# A minibinder against a nuclear transport factor 2 family protein

The starting design is a 63-residue helical minibinder that rests its first helix, third helix and C-terminal tail against a nuclear transport factor 2 family protein from Bacteroidota.

Target sequence: MFEQNSQDIQGVIENYFHGIFYGDTVKLASAFHPDCVLYGDINGEPYVKTLTAYLQGVKNRKSPSDLGETFSMQLIGIELLGNNAMVKLHVPMLGFNYYDLLSLTKINGKWLIVNKLFTNIPVVR

Starting design: SEEERARRESRRMVRLYIENGMSEADARRLDAAEVRLAASTDGGERAELRKQIRELMGLLAPT

Predicted complex (target, then binder):
Amino acid sequence: MFEQNSQDIQGVIENYFHGIFYGDTVKLASAFHPDCVLYGDINGEPYVKTLTAYLQGVKNRKSPSDLGETFSMQLIGIELLGNNAMVKLHVPMLGFNYYDLLSLTKINGKWLIVNKLFTNIPVVR
Amino acid sequence: SEEERARRESRRMVRLYIENGMSEADARRLDAAEVRLAASTDGGERAELRKQIRELMGLLAPT
């Protein structure tokens, strides 16, 4: 039960990663609740989009795969509490060093992302 | 020189923005606004620049 929920959440995150990396907006959309809103910042400037606007952006750019990037996205951690989960991800792509905080909930036996918060943290090297 | 460093940084940032879904024209506008904001101390100018940057940042396709 606990391990099954963790495995199910990891499956959703795999769809999320691959949707982003390959620009597969169908697979990406499958990970989300349709009412999800995305919040974040890029270099301290607030960024707010509906899911629809977000997916359109992903569709309209070249994907990391198209640009020849190596897949390096990582699941950092899952906090599972009943039918809710918080997930922390490292998503370095397209010159940005993103970290995502996702909130997921279980609806009708399926885990869906209901909130996405993100930031980029410039790499110091 | 400081000017050479700044030009090189601007070229890098414009390329970055283009790769993330912006037109070249918008990428140049975003970089210019960010450079201007970093130098500005006027509250009204800063407010207008932040509005412009926020609108242009909305054209990026992030994570």

On the binder's first helix, Leu16 and Asn20 meet the target's Leu94–Phe96 stretch. The third helix lies along the target strands bearing Ile42, Glu45 and Lys49, while the tail reaches among target Tyr47, Tyr98 and Phe118.

All structures and binding effects here are computed, so they are plausible estimates and not measurements. Each design alters the working design, meaning the best so far, and mutations always refer to the binder.

## The first and third helices

Binder Asn20 touches target Leu94 and Phe96 and hydrogen-bonds to the Leu94 backbone. What does Asn20Arg do?

Prediction: Computed binding goes down. The variant has no reliable placement, so we can only infer that arginine is too long to reproduce the hydrogen bond.

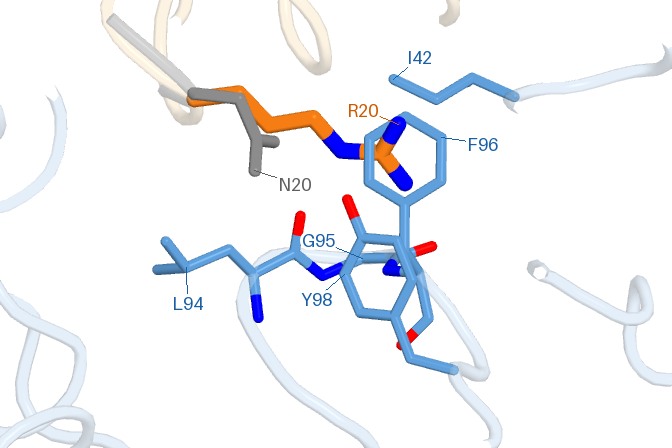
Asn20Arg, overlaid on the earlier pose near target Leu94 and Phe96, with the old side chain gray, the new one orange and target residues blue. Throughout, dashed lines are the polar contacts of just the one model drawn; the text goes by what most predictions agree on, which may be fewer bonds.

Binder Gly21, in a loop, grazes target Arg61, and binder Gly58, in the third helix, hydrogen-bonds through its backbone to target Lys49. How do Gly21Ser and Gly58Gln fare together?

Prediction: The pair is predicted to be harmful, and the binding arrangement becomes uncertain. Either site may need glycine's small size or flexibility, but neither mutation can be blamed alone.

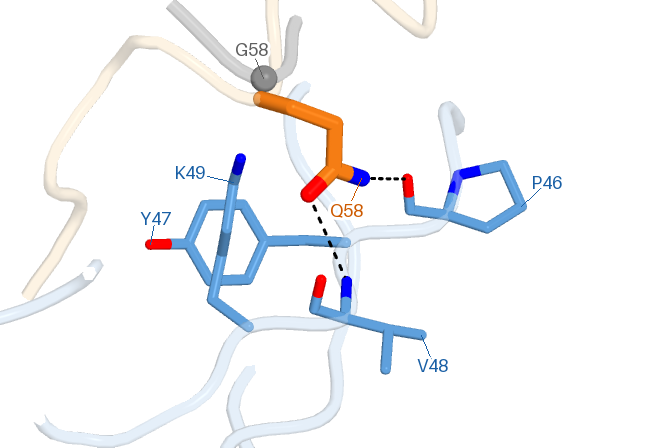
Gly58Gln beside target Pro46, Tyr47 and Lys49.

## The tail and the Leu94 loop

In the binder's tail, Pro62 sits against target Ile42, Tyr47, Tyr98 and Phe118, its backbone bonded to target Arg61. What follows from Pro62Val?

Prediction: Predicted affinity is higher, and Val62 enters the working design. It trades target Ile42 for Tyr54. Binder Arg54 gains a salt bridge to target Glu45, which binder Ile53 no longer touches. Removing the proline ring may let the tail settle more comfortably.

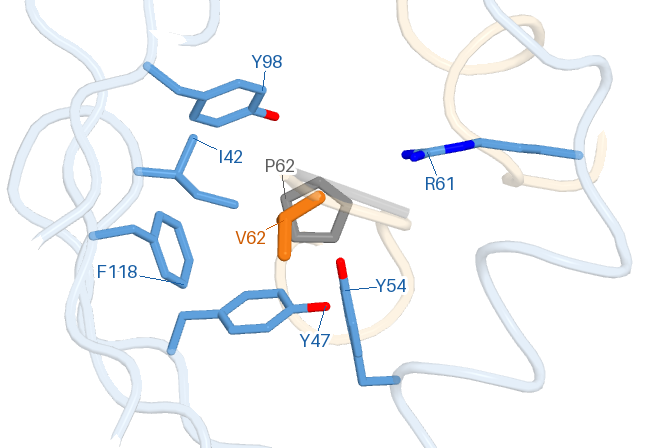
Pro62Val among target Tyr47, Tyr54, Tyr98 and Phe118.

Binder Asn20 both bonds to the target's Leu94 backbone and touches the nonpolar Leu94 and Phe96. How does Asn20Met suit those neighbors?

Prediction: Computed binding goes down sharply, and no dependable complex emerges. Methionine's side chain cannot donate a hydrogen bond, which probably matters more than matching its greasy surroundings.

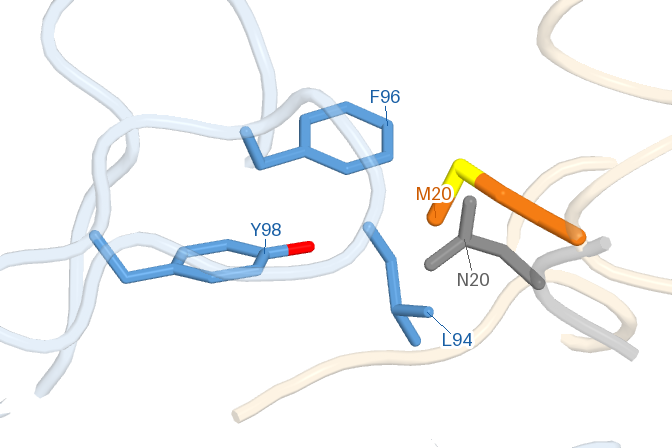
Asn20Met near target Leu94, Phe96 and Tyr98.

The binder's terminal Thr63 touches target Tyr98, Asp100 and Phe118. It hydrogen-bonds to Asp100 and, through its backbone, to target Tyr54 and Lys116. What would you expect of Thr63Lys?

Prediction: Predicted affinity is far lower, with no trustworthy pose. Although lysine could in principle pair with Asp100, it may be too long for this site or be repelled by Lys116.

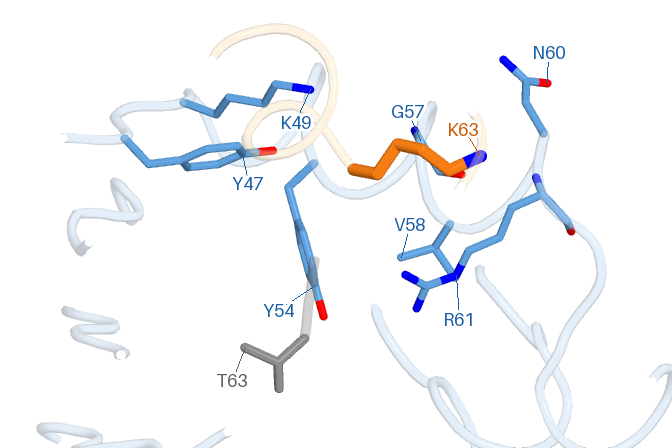
Thr63Lys, overlaid on the earlier pose near target Tyr47, Lys49, Tyr54 and Arg61.

Binder Thr63 has aromatic neighbors in target Tyr98 and Phe118. What about Thr63Phe?

Prediction: This mutation is predicted to be very harmful. The binder's placement is unclear, but a ring presumably cannot replace threonine's compact shape and hydroxyl group.

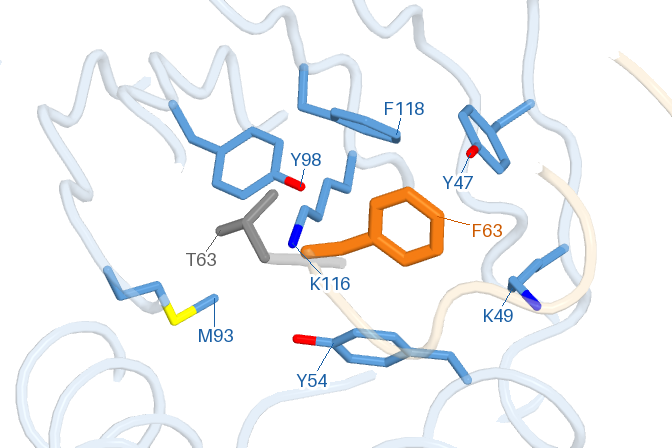
Thr63Phe with target Tyr98, Lys116 and Phe118.

## The end of the first helix

Binder Glu19 leans on target Leu67. Which way does Glu19Asn move things?

Prediction: Computed binding goes up, so Asn19 joins Val62 in the working design. It still touches Leu67, and the contacts do not explain the gain. A neutral side chain may simply be easier to place beside leucine.

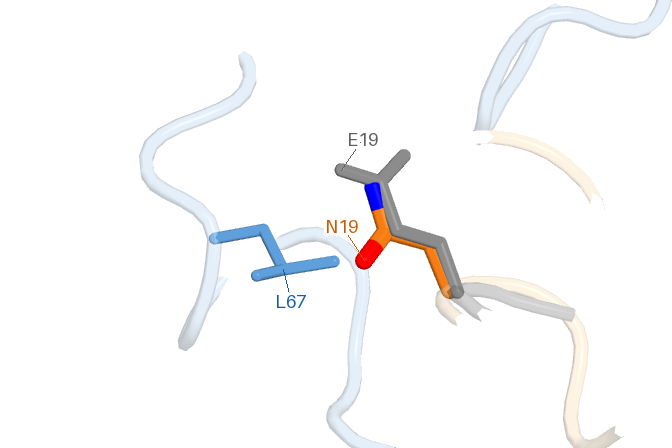
Glu19Asn beside target Leu67.

Next door, binder Asn20 retains its hydrogen bond and its contacts with target Leu94 and Phe96. What happens with the similarly sized Asn20Ile?

Prediction: Predicted affinity is much lower. Isoleucine touches both residues but loses the hydrogen bond, while contacts shift elsewhere. Together with arginine and methionine, it suggests that this position needs a short hydrogen-bond donor.

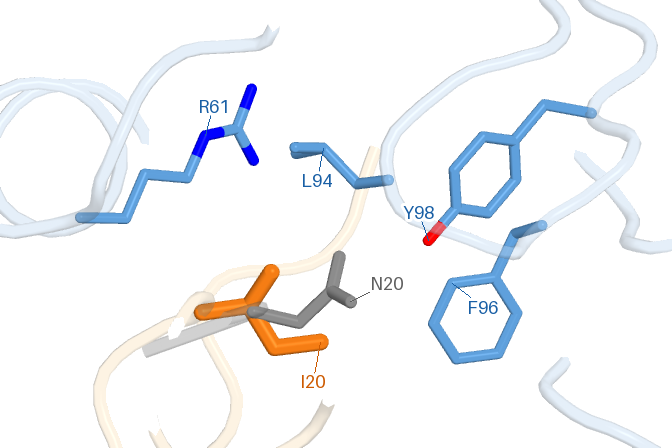
Asn20Ile near target Arg61, Leu94 and Phe96.

## The tail's aromatic pocket

Binder Val62 contacts target Tyr47, Tyr54, Tyr98 and Phe118. Does trimming it with Val62Ala matter?

Prediction: The mutation is predicted to be harmless but no real help, and Val62 stays. Alanine loses Tyr54 and keeps the other rings, while binder Leu60 gains target Phe96 and binder Ala61 gains target Val58. These adjustments may offset the smaller side chain.

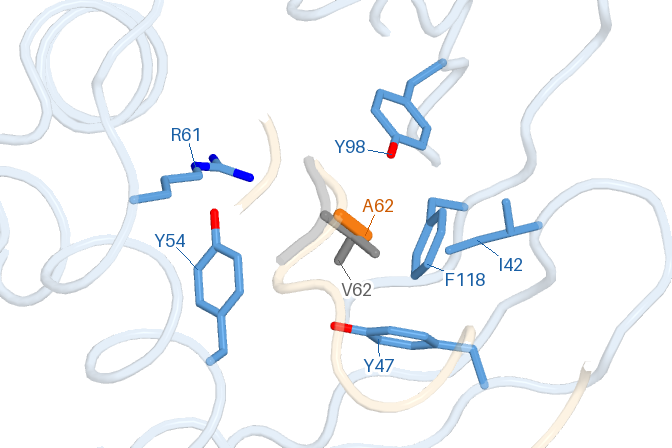
Val62Ala among target Tyr47, Tyr54, Tyr98 and Phe118.

Binder Thr63 still holds its hydrogen bonds to target Tyr54, Asp100 and Lys116. How does Thr63Trp compare?

Prediction: Computed binding goes down. Tryptophan lies against target Tyr47, Lys49, Tyr98 and Phe118, but of those bonds only the one to Lys116 survives. Binder Gly58 also loses its bond to Lys49. The added surface apparently cannot repay the lost polar contacts.

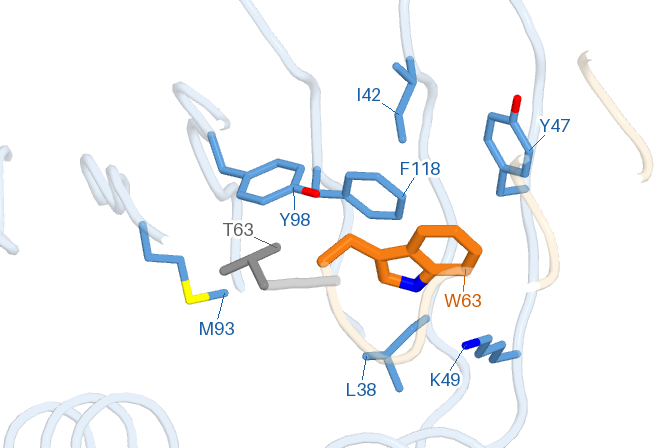
Thr63Trp with target Tyr47, Lys49, Tyr98 and Phe118.

Return to binder Val62, surrounded by target Tyr47, Tyr54, Tyr98 and Phe118. What comes of Val62Gln?

Prediction: Here predicted affinity is far lower. Glutamine keeps only Tyr47 and Phe118, the backbone bonds from binder positions 61 and 62 to target Arg61 vanish, and binder Thr63 loses its bond to target Asp100. Burying a polar amide probably unsettles the tail.

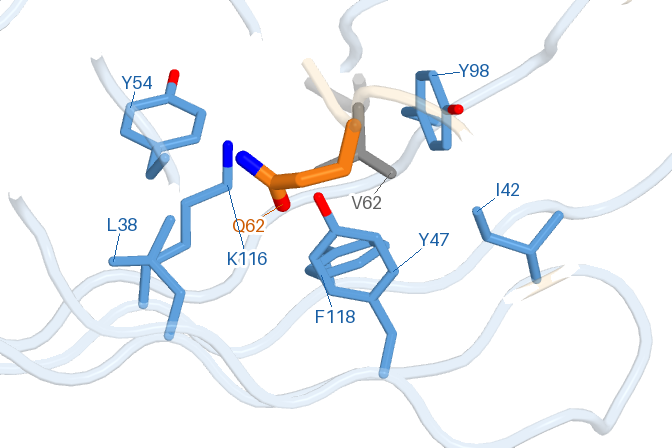
Val62Gln among target Tyr47, Tyr54, Tyr98 and Phe118.

## The face of the first helix

Binder Leu16 covers target Gly95 and Phe96. What is the effect of Leu16Tyr?

Prediction: Tyrosine is predicted to be harmful. It keeps Gly95 but loses Phe96, which binder Tyr17 now touches. The rigid ring likely fits this spot less well than an aliphatic side chain.

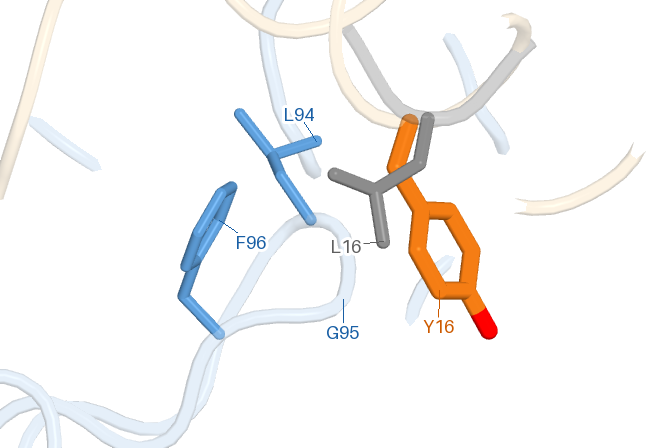
Leu16Tyr beside target Leu94, Gly95 and Phe96.

Binder Arg12 lies near the similarly charged target Arg125, and binder Asn19 touches target Leu67. What if Arg12Val and Asn19Phe come together?

Prediction: For the pair, computed binding goes down. Val12 makes no lasting target contact, and Phe19 leaves Leu67 and only brushes target Leu94. That loss may outweigh any relief of repulsion, though the two effects cannot be separated.

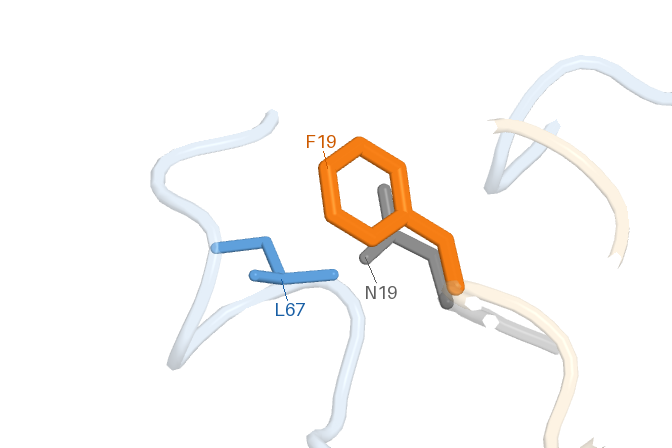
Asn19Phe with target Leu67.

## The surface around Ile42 and Phe96

Binder Val62 remains against target Tyr47, Tyr54, Tyr98 and Phe118. How does the pocket respond to Val62Phe?

Prediction: Phenylalanine is predicted to be helpful and enters the working design. It gives up Tyr54, reaches target Ile42 and Phe96, and adds a backbone bond to Tyr47. Binder Asn19 gains a backbone bond to target Lys62, although binder Arg50 loses its salt bridge to target Glu45. Since alanine and valine tie, the gain probably reflects a ring reaching nonpolar surface beyond either.

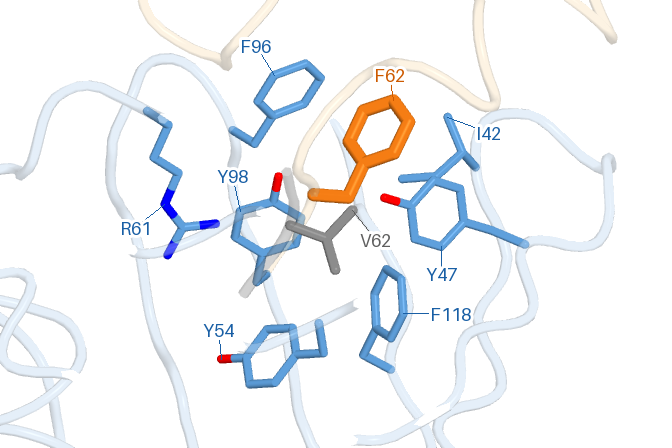
Val62Phe among target Ile42, Tyr47, Phe96 and Phe118.

On the third helix, binder Met57 rests against target Ile42. Where does Met57Val lead?

Prediction: Computed binding goes down steeply. Valine still touches Ile42, so the local contacts do not explain the drop. Elsewhere some contacts return, but binder Asn19 loses target Lys62. Short, beta-branched valine may cover Ile42 less fully or weaken the helix.

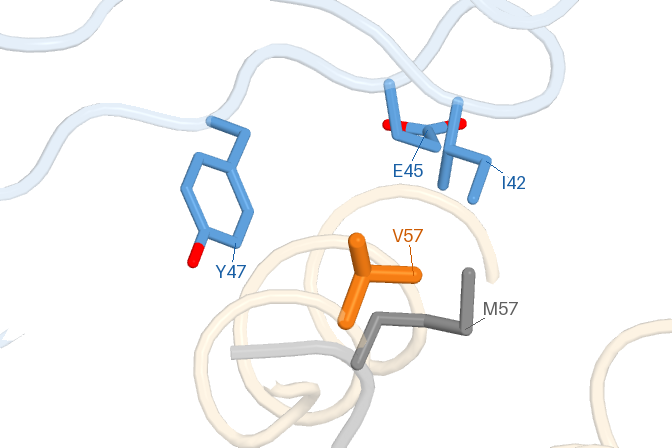
Met57Val near target Ile42, Glu45 and Tyr47.

Binder Leu16 touches target Gly95 and Phe96, while the tail's Leu60 bonds through its backbone to target Tyr47. What do Leu16Ile and Leu60Val do together?

Prediction: Predicted affinity is higher, and both mutations are kept. Their own contacts are unchanged. Binder Arg50 regains target Glu45, binder Asn20 trades contact with target Phe96 for Leu94, and binder Phe62 loses target Tyr98. A subtle reseating may be responsible, with neither mutation earning sole credit.

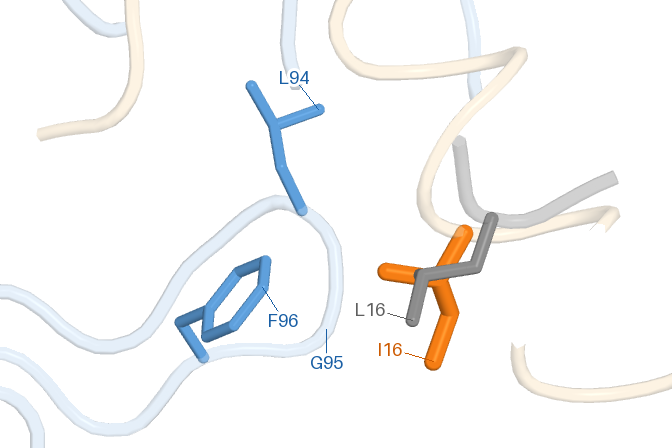
Leu16Ile beside target Leu94, Gly95 and Phe96.

## The whole interface

The best design carries Leu16Ile, Glu19Asn, Leu60Val and Pro62Phe. Its predicted affinity is far higher than the starting design's, and its interface is modelled with confidence.

Final design: SEEERARRESRRMVRIYINNGMSEADARRLDAAEVRLAASTDGGERAELRKQIRELMGLVAFT

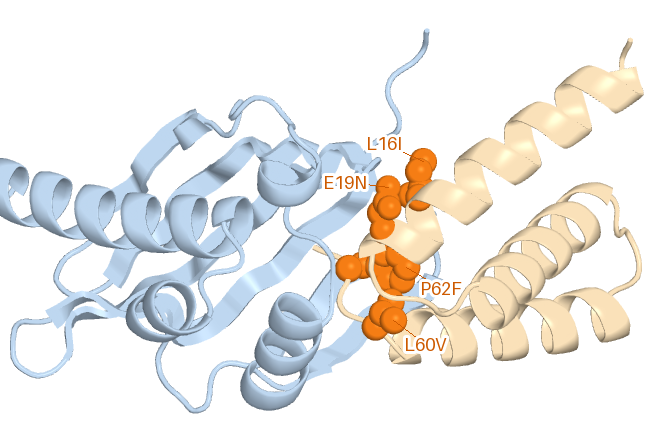
The final complex, with the target pale blue, the binder pale orange and side chains that differ from the start as orange spheres.

In the binder's tail, the predictions favor a nonpolar residue at 62, preferably phenylalanine, against target Ile42, Tyr47 and Phe96. They favor small, polar threonine at 63, and a tail backbone able to hydrogen-bond to target Tyr47, Tyr54 and Arg61.

On the binder's first helix, they favor an aliphatic residue at 16 (isoleucine, tested only alongside Val60), asparagine at 19, and Asn20 for its bond to the target's Leu94 backbone. On the third helix they favor methionine at 57, with binder Arg50 and Arg54 facing target Glu45 in the best design.

The changes they most strongly disfavor are a nonpolar replacement at binder position 20, valine at 57, glutamine at 62, and lysine or phenylalanine at 63.